# Substitutions in a minibinder against a Flavobacteriales DUF3575 protein

The starting design was a 64-residue minibinder that laid one strand alongside a strand of its target, a DUF3575 domain-containing protein from Flavobacteriales.

Target: MVFFGLFSSQKVQAQKPNHKRHIIKFDLAPVFVGEFMPYYEYVFKKKISAEIGLGFVTDNYLMNFVQESNNGQTRIQKMGPAFSVAARYYPYIVGDLIYCTAALKYRRYREAYQQFAANGTLEENIEYNQRIIPRLGLGYHRFFDQHFLIDLSVNIGLGFEKEFKQMMATPTSNYFLHFGIGCKLAYAF

Starting design: MSREEREMEARVRRLARRKSATGRPEILAVVEDDGKPRYLVEYLDDDGGWVVRWLSEDQVREDA

Modelled complex:
């Protein structure tokens, strides 16, 4: 049986823990929907790390590009901050390969959109949205070389959301199930 | 399905469309809660994931 030899014959650097503790990342998945989110991960101990993300939410480019202004609604404009914090556990290799994670993601943003009223006039509407999504996930780090890697993940969460129609309005509270993917391009140093 | 039900479902889709990344929400189920319908909808949101949530008749009418 030589299956074991395939992994060991390379004097494989992949079996040796990567000692780099600092990883900067950028999530490619939400860019098309208007979220720009850089991340930073610090690998503390043997198999545990923390990750934070700070970014912003803007217009949904995909929707605005493919959606026409039918049904009386027009282009939606968004603006606001986004924040994420997570803890990770890498059961096999420190900071590499498979991990599980627990995270919180927070977004607070303003939506502005226009739609035609029943009398044919163009009305401008503004809503405020605040959401927090506690999440659990599984993911995978794959190094291309000593520094660059891709970080792929799937997650599930329970979202909590508050919507405000206008200043001083009573908020509408909602919750929802959220299923997500992450695809981060990262640089370890 | 009656005309009234079709119009209400169209309103639900319009509300959910504004929240979706692709503008293509789907109604998964309609259930009656205290004499009023509640709608279970699914859509890809602009937070990089799929959302499954309930929308009540009151939320749909308030959006009009």
């Amino acid at each position: 049986m030589v299956f074991f030899g395939l992994f060991s014959s390379q004097k494989v650097q992949a079996q040796k823990p990567n000692h780099k503790r600092h990883i900067i990342k950028f999530d490619l998945a939400p860019v098309f929907v208007g979220e720009f989110m850089p991340y930073y991960e610090y690998v503390f101990k043997k198999k545990i790390s923390a990750e934070i993300g700070l970014g912003f939410v803007t217009d949904n480019y995909l929707m605005n590009f493919v959606q026409e202004s039918n049904n009386g609604q027009t282009r939606i404009q968004k603006m606001g901050p986004a924040f994420s914090v997570a803890a990770r556990y890498y059961p096999y290799i420190v900071g590499d390969l498979i991990y599980c994670t627990a995270a919180l993601k927070y977004r607070r943003y303003r939506e502005a959109y226009q739609q035609f009223a029943a009398n044919g006039t163009l009305e401008e509407n503004i809503e405020y949205n605040q959401r927090i999504i506690p999440r659990l996930g599984l993911g995978y780090h794959r190094f291309f070389d000593q520094h660059f890697l891709i970080d792929l993940s799937v997650n599930i969460g329970l979202g909590f959301e508050k919507e405000f129609k206008q200043m001083m309005a009573t908020p509408t509270s909602n919750y929802f199930l959220h299923f997500g993917i992450g695809c981060k391009l990262a640089y370890a140093f | 399905m009656s005309r009234e039900e079709r119009e209400m479902e169209a309103r639900v889709r319009r509300l959910a469309r504004r929240k979706s990344a692709t503008g293509r929400p789907e109604i998964l189920a309609v259930v009656e809660d205290d004499g009023k319908p509640r709608y279970l909808v699914e859509y890809l949101d602009d937070d990089g994931g799929w959302v499954v949530r309930w929308l009540s008749e009151d939320q749909v009418r308030e959006d009009a």

The structures and outcomes described here all came from computation, and none was measured experimentally.

The binder's third strand paired backbone to backbone with the target, W50 with F179 and V52 with L177. Just before that strand, binder D45, D46 and D47 faced a basic patch formed by target K78, K105, R107 and R131. From the first helix, R18 and K19 made salt bridges to target E127 and E163, while R53 and D63 reached target E161 and K165. Each step was built on the best design so far, the incumbent, and compared with it.

## Step 1: K19V

In this binder, K19V reduced predicted binding. K19 had reached from the first helix to target E163, and with valine there the complex could not be modelled with confidence. Valine is short, uncharged and poorly suited to helices, so either the lost ion pair or a less stable helix could have been responsible. The lysine stayed.

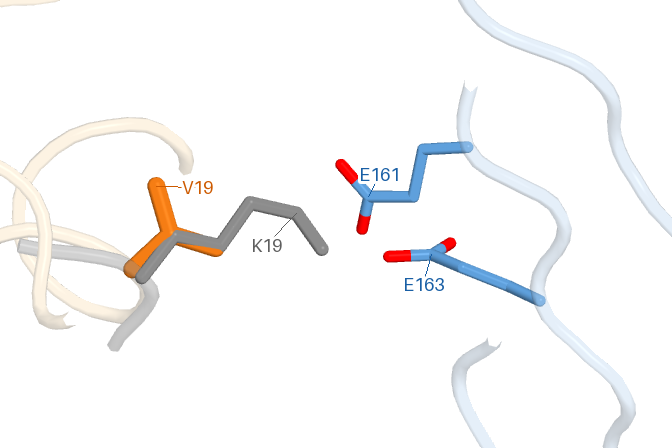
K19V near target E161 and E163, with the old side chain in gray, the new one in orange and target residues in blue. Each close-up shows one of several predicted models, with close polar atoms joined by dashes; some don't hold up in repeat predictions, and the text doesn't count them.

## Step 2: K19H, D46L and D47N

The prediction for K19H, D46L and D47N together was lower affinity, and no reliable pose emerged. The original side chains had all made salt bridges: K19 to target E163, D46 to K78 and R107, and D47 to K105, R107 and R131. Their replacements were largely neutral, which probably cost too much charge complementarity, though no single substitution could be blamed. None was kept.

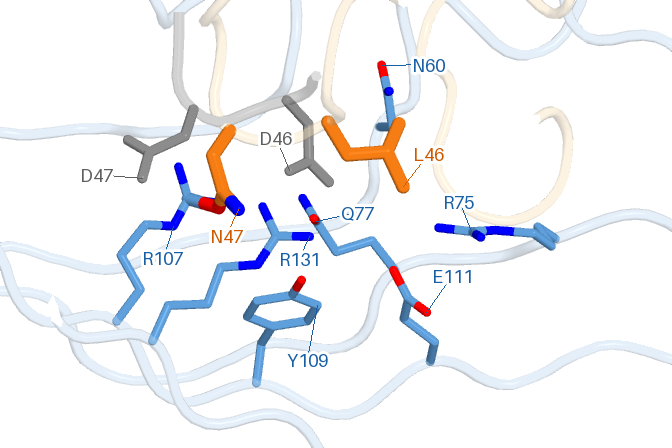
D47N and D46L with target N60, R107, Y109, E111 and R131 among the residues drawn.

## Step 3: R18E, G49Y and D63W

When it came to R18E, G49Y and D63W, modelled binding got worse. R18 had lain against target I76 and Y113 and paired with E127, where a glutamate would put acid against acid. G49 had only grazed target H178, F179 and G180, and D63 had paired with K165. Charge reversal or the added bulk might explain why the variant found no convincing placement. It was set aside.

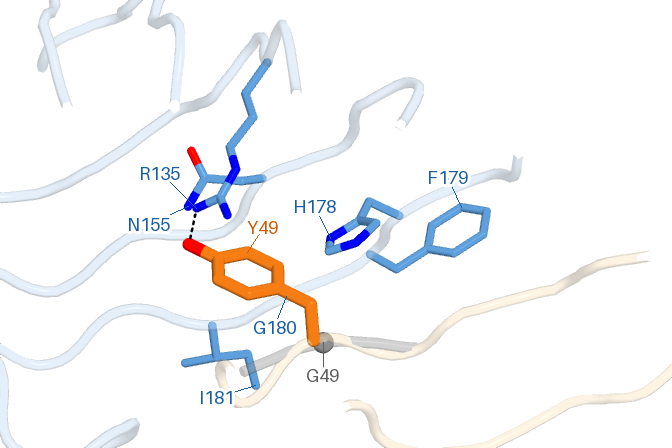
G49Y beside target R135, N155 and H178 through I181.

## Step 4: D46M

Variant D46M was predicted to roughly preserve affinity. Methionine gave up the salt bridges to target K78 and R107 and settled against N60 and I76. Next door, binder D47 lost its bridges to K105 and R107, but escaped the like charge of target E35 and gained packing and a hydrogen bond with H178. The loop appeared to have traded one set of contacts for another of similar worth, and the starting design remained the incumbent.

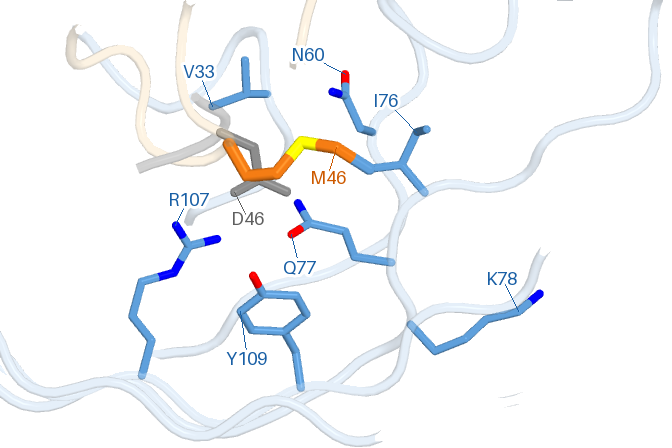
D46M among target residues including N60, I76, K78 and R107.

## Step 5: L44F, G48F and D63F

Together, L44F, G48F and D63F weakened the computed binding. Binder L44 had made no lasting target contact, G48 had brushed V33, G180 and I181, and D63 had held its salt bridge to K165. With the phenylalanines in place the pose became uncertain, leaving no way to assign the damage from this step alone. The combination was dropped.

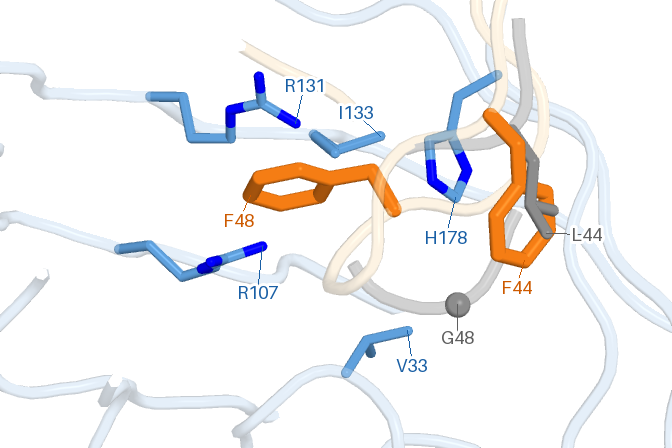
G48F and L44F, overlaid on the earlier design's pose, with target V33, R107, R131, I133 and H178.

## Step 6: E42I

E42I came out as affinity-enhancing in the prediction. Neither glutamate nor isoleucine at this position in the second strand touched the target consistently, and the only contact gained was binder V52 packing on target F179. Isoleucine favors β structure, so it may have steadied the sheet that presents the pairing strand. The variant became the incumbent.

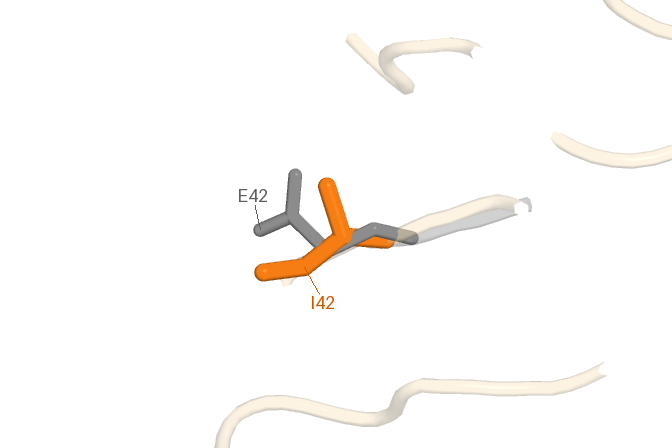
E42I, with no target residue near enough to be drawn.

## Step 7: D47H

With D47H, predicted binding to the target declined. In the incumbent, D47 had packed against target K105 and R107 and made salt bridges to them, despite lying near the acidic E35. The histidine variant gave no trustworthy pose. A bulkier, mostly neutral ring presumably fitted poorly among these basic side chains, and the aspartate was retained.

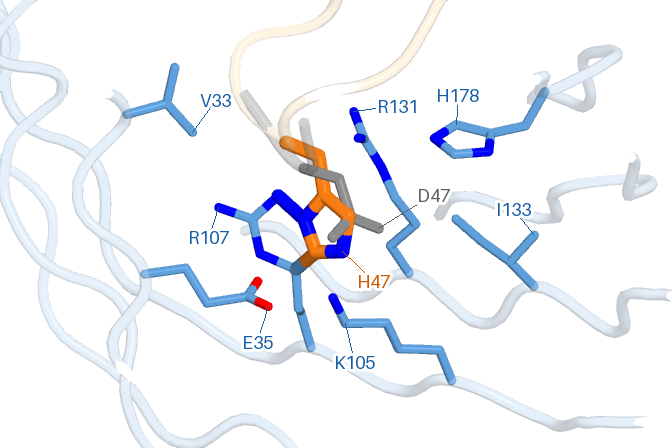
D47H surrounded by target residues including E35, K105, R107, R131 and H178.

## Step 8: R53K

Variant R53K was computed to be about affinity-neutral. Lysine kept the salt bridge to target E161 and the packing on F176, but lost arginine's hydrogen bond and packing with N174. This suggested that the N174 contacts were dispensable as long as a long, positive side chain remained. With nothing gained, the incumbent kept its arginine.

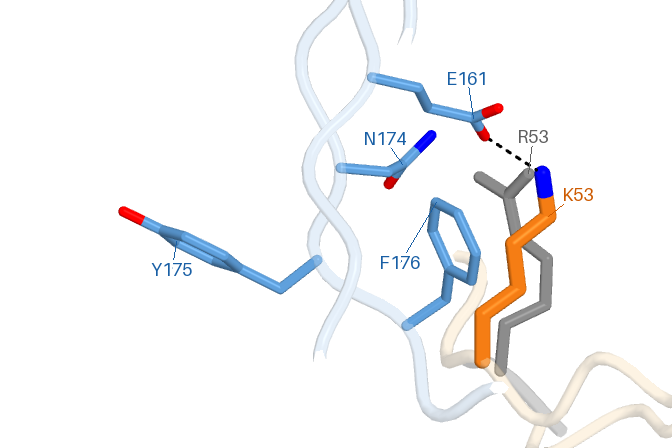
R53K next to target E161, N174, Y175 and F176.

## Step 9: D46L

On its own, D46L lowered the predicted affinity. Leucine lost the bridges to target K78 and R107 and merely skimmed V33, N60, R107, Y109 and E111. Binder R18 also lost its bridge to E127, and A21 its backbone hydrogen bond to N60. As with D46M, D47 left E35 and hydrogen-bonded to H178. The flexible methionine, however, had found replacement packing, which the branched leucine apparently could not. D46 stayed.

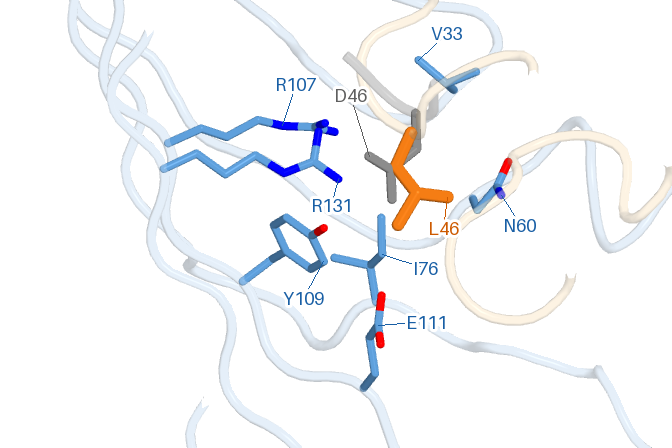
D46L with target V33, N60, I76, R107, Y109, E111 and R131.

## Step 10: G48F

The modelled effect of G48F alone was stronger binding. Glycine had made only glancing contact with target V33, whereas the ring lay against A29, P30, V33 and I181. Binder D45 and V51 gained packing on target H178, and the D47 backbone hydrogen-bonded to it, although A21 lost its packing on V33. Covering a largely vacant hydrophobic patch was the likely source of the gain. G48F was carried forward.

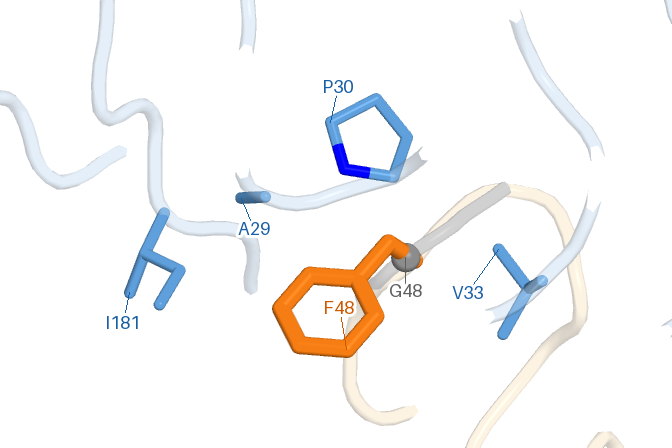
G48F against target A29, P30, V33 and I181.

## Step 11: L44F

As for L44F, predicted binding improved. Leucine had been in marginal contact with target L62, phenylalanine made no persistent target contact, and binder D45 lost its packing on H178. The contacts therefore did not explain the result, though better packing within the binder was a possibility. L44F joined the incumbent.

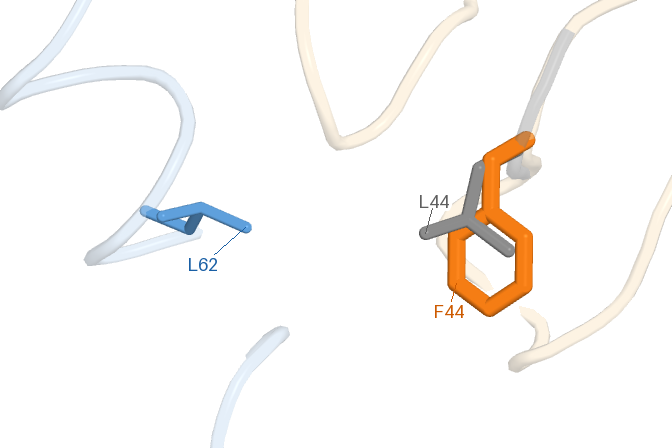
L44F near target L62.

## Step 12: V52I

Variant V52I left the computed affinity about where it was. The backbone pairing with target L177 survived, and isoleucine added packing on F179, a contact valine did not make in this incumbent. Both residues are β-branched and suit a strand, and the extra carbon seemed to buy little. The incumbent was unchanged.

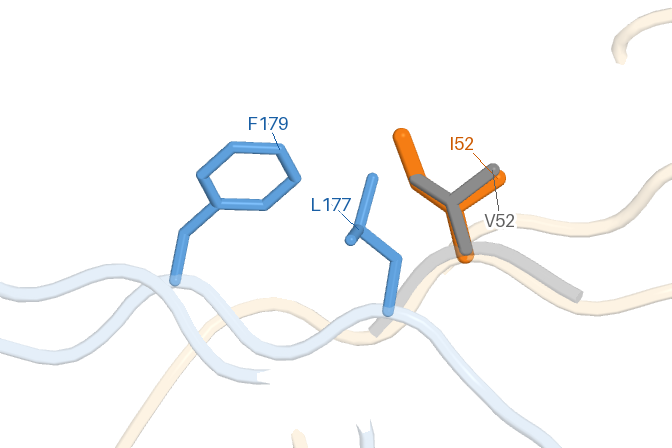
V52I alongside target L177 and F179.

## Step 13: D63F

In this binder, D63F sharply reduced predicted binding, and confidence in the pose was lost. D63 had only lightly touched target Q115 and K165 in the incumbent, so its contacts hardly accounted for so large an effect. An aromatic ring may have been unsuited to this polar spot at the end of the second helix. Since L44F and G48F had each helped, D63F became the likeliest cause of the result in step 5. The aspartate stayed.

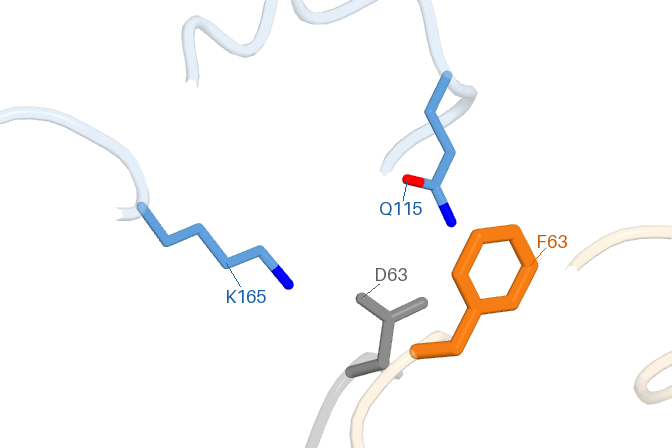
D63F near target Q115 and K165.

## Step 14: E7R, P25A and V52I

The combination of E7R, P25A and V52I was predicted to enhance affinity. Binder positions 7 and 25 had no stable target contact before or after. I52 again paired with target L177 and packed on F179, and binder R18 gained packing on T74. Because V52I alone had been neutral, the gain probably involved E7R, P25A or an interplay among the substitutions, perhaps through the binder's own fold. All three were kept.

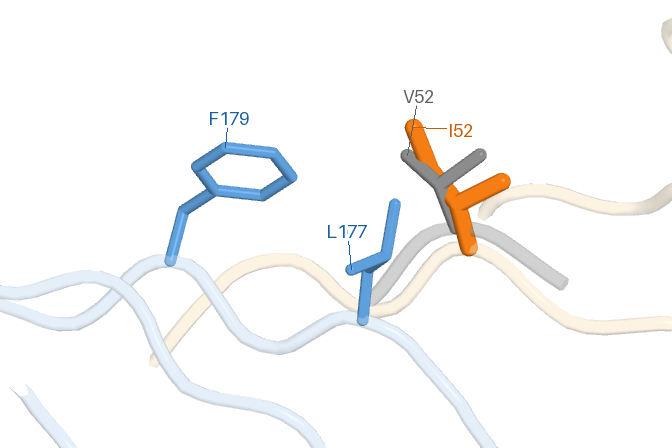
V52I with target L177 and F179.

## Step 15: K19A, A21R and D47E

With K19A, A21R and D47E, modelled binding got far worse, and no dependable pose remained. Alanine at 19 could not reach target E163. A21 had sat against target V33 with its backbone bonded to N60, where arginine may have been too large. D47E kept the charge but lengthened the side chain that had engaged K105 and R107. Their separate effects could not be resolved, and the incumbent stood.

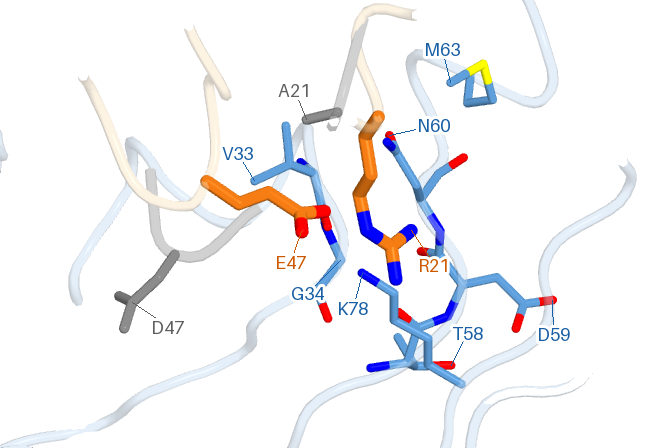
D47E and A21R, overlaid on the earlier design's pose, with target residues including V33, N60, M63 and K78.

## The final design

The best design was that of step 14, carrying E7R, P25A, E42I, L44F, G48F and V52I. Its predicted binding was far better than that of the start, and its interface was modelled with confidence.

Final design: MSREERRMEARVRRLARRKSATGRAEILAVVEDDGKPRYLVIYFDDDFGWVIRWLSEDQVREDA

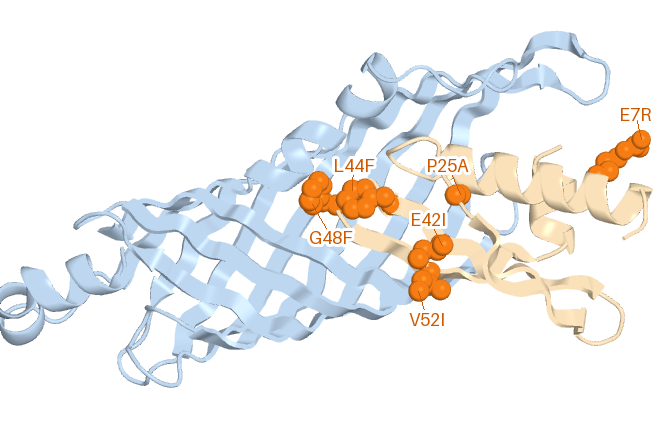
The final complex, with the target in pale blue, the binder in pale orange and side chains that differ from the start as orange spheres.

## What this target wants from a binder

The predictions favored a strand paired with target L177 and F179 through binder positions 52 and 50, with valine or isoleucine at 52. Just before it, they favored phenylalanine at 48 over target A29, P30 and V33. Isoleucine at 42 and phenylalanine at 44 also helped, apparently indirectly.

Around that strand, the favored designs matched the target's charges. Aspartates at 45, 46 and 47 faced K78, K105, R107 and R131, lysine at 19 met E163, and arginine or lysine at 53 met E161. Arginine at 18, paired with E127, and a small residue at 21 were retained, though each was changed only in combination.

The predictions argued against valine at 19, histidine at 47, leucine at 46 (where methionine was tolerated) and, most strongly, phenylalanine in place of the aspartate at 63. An aromatic ring paid off on the target's exposed hydrophobic patch, while the charged positions were generally best left charged.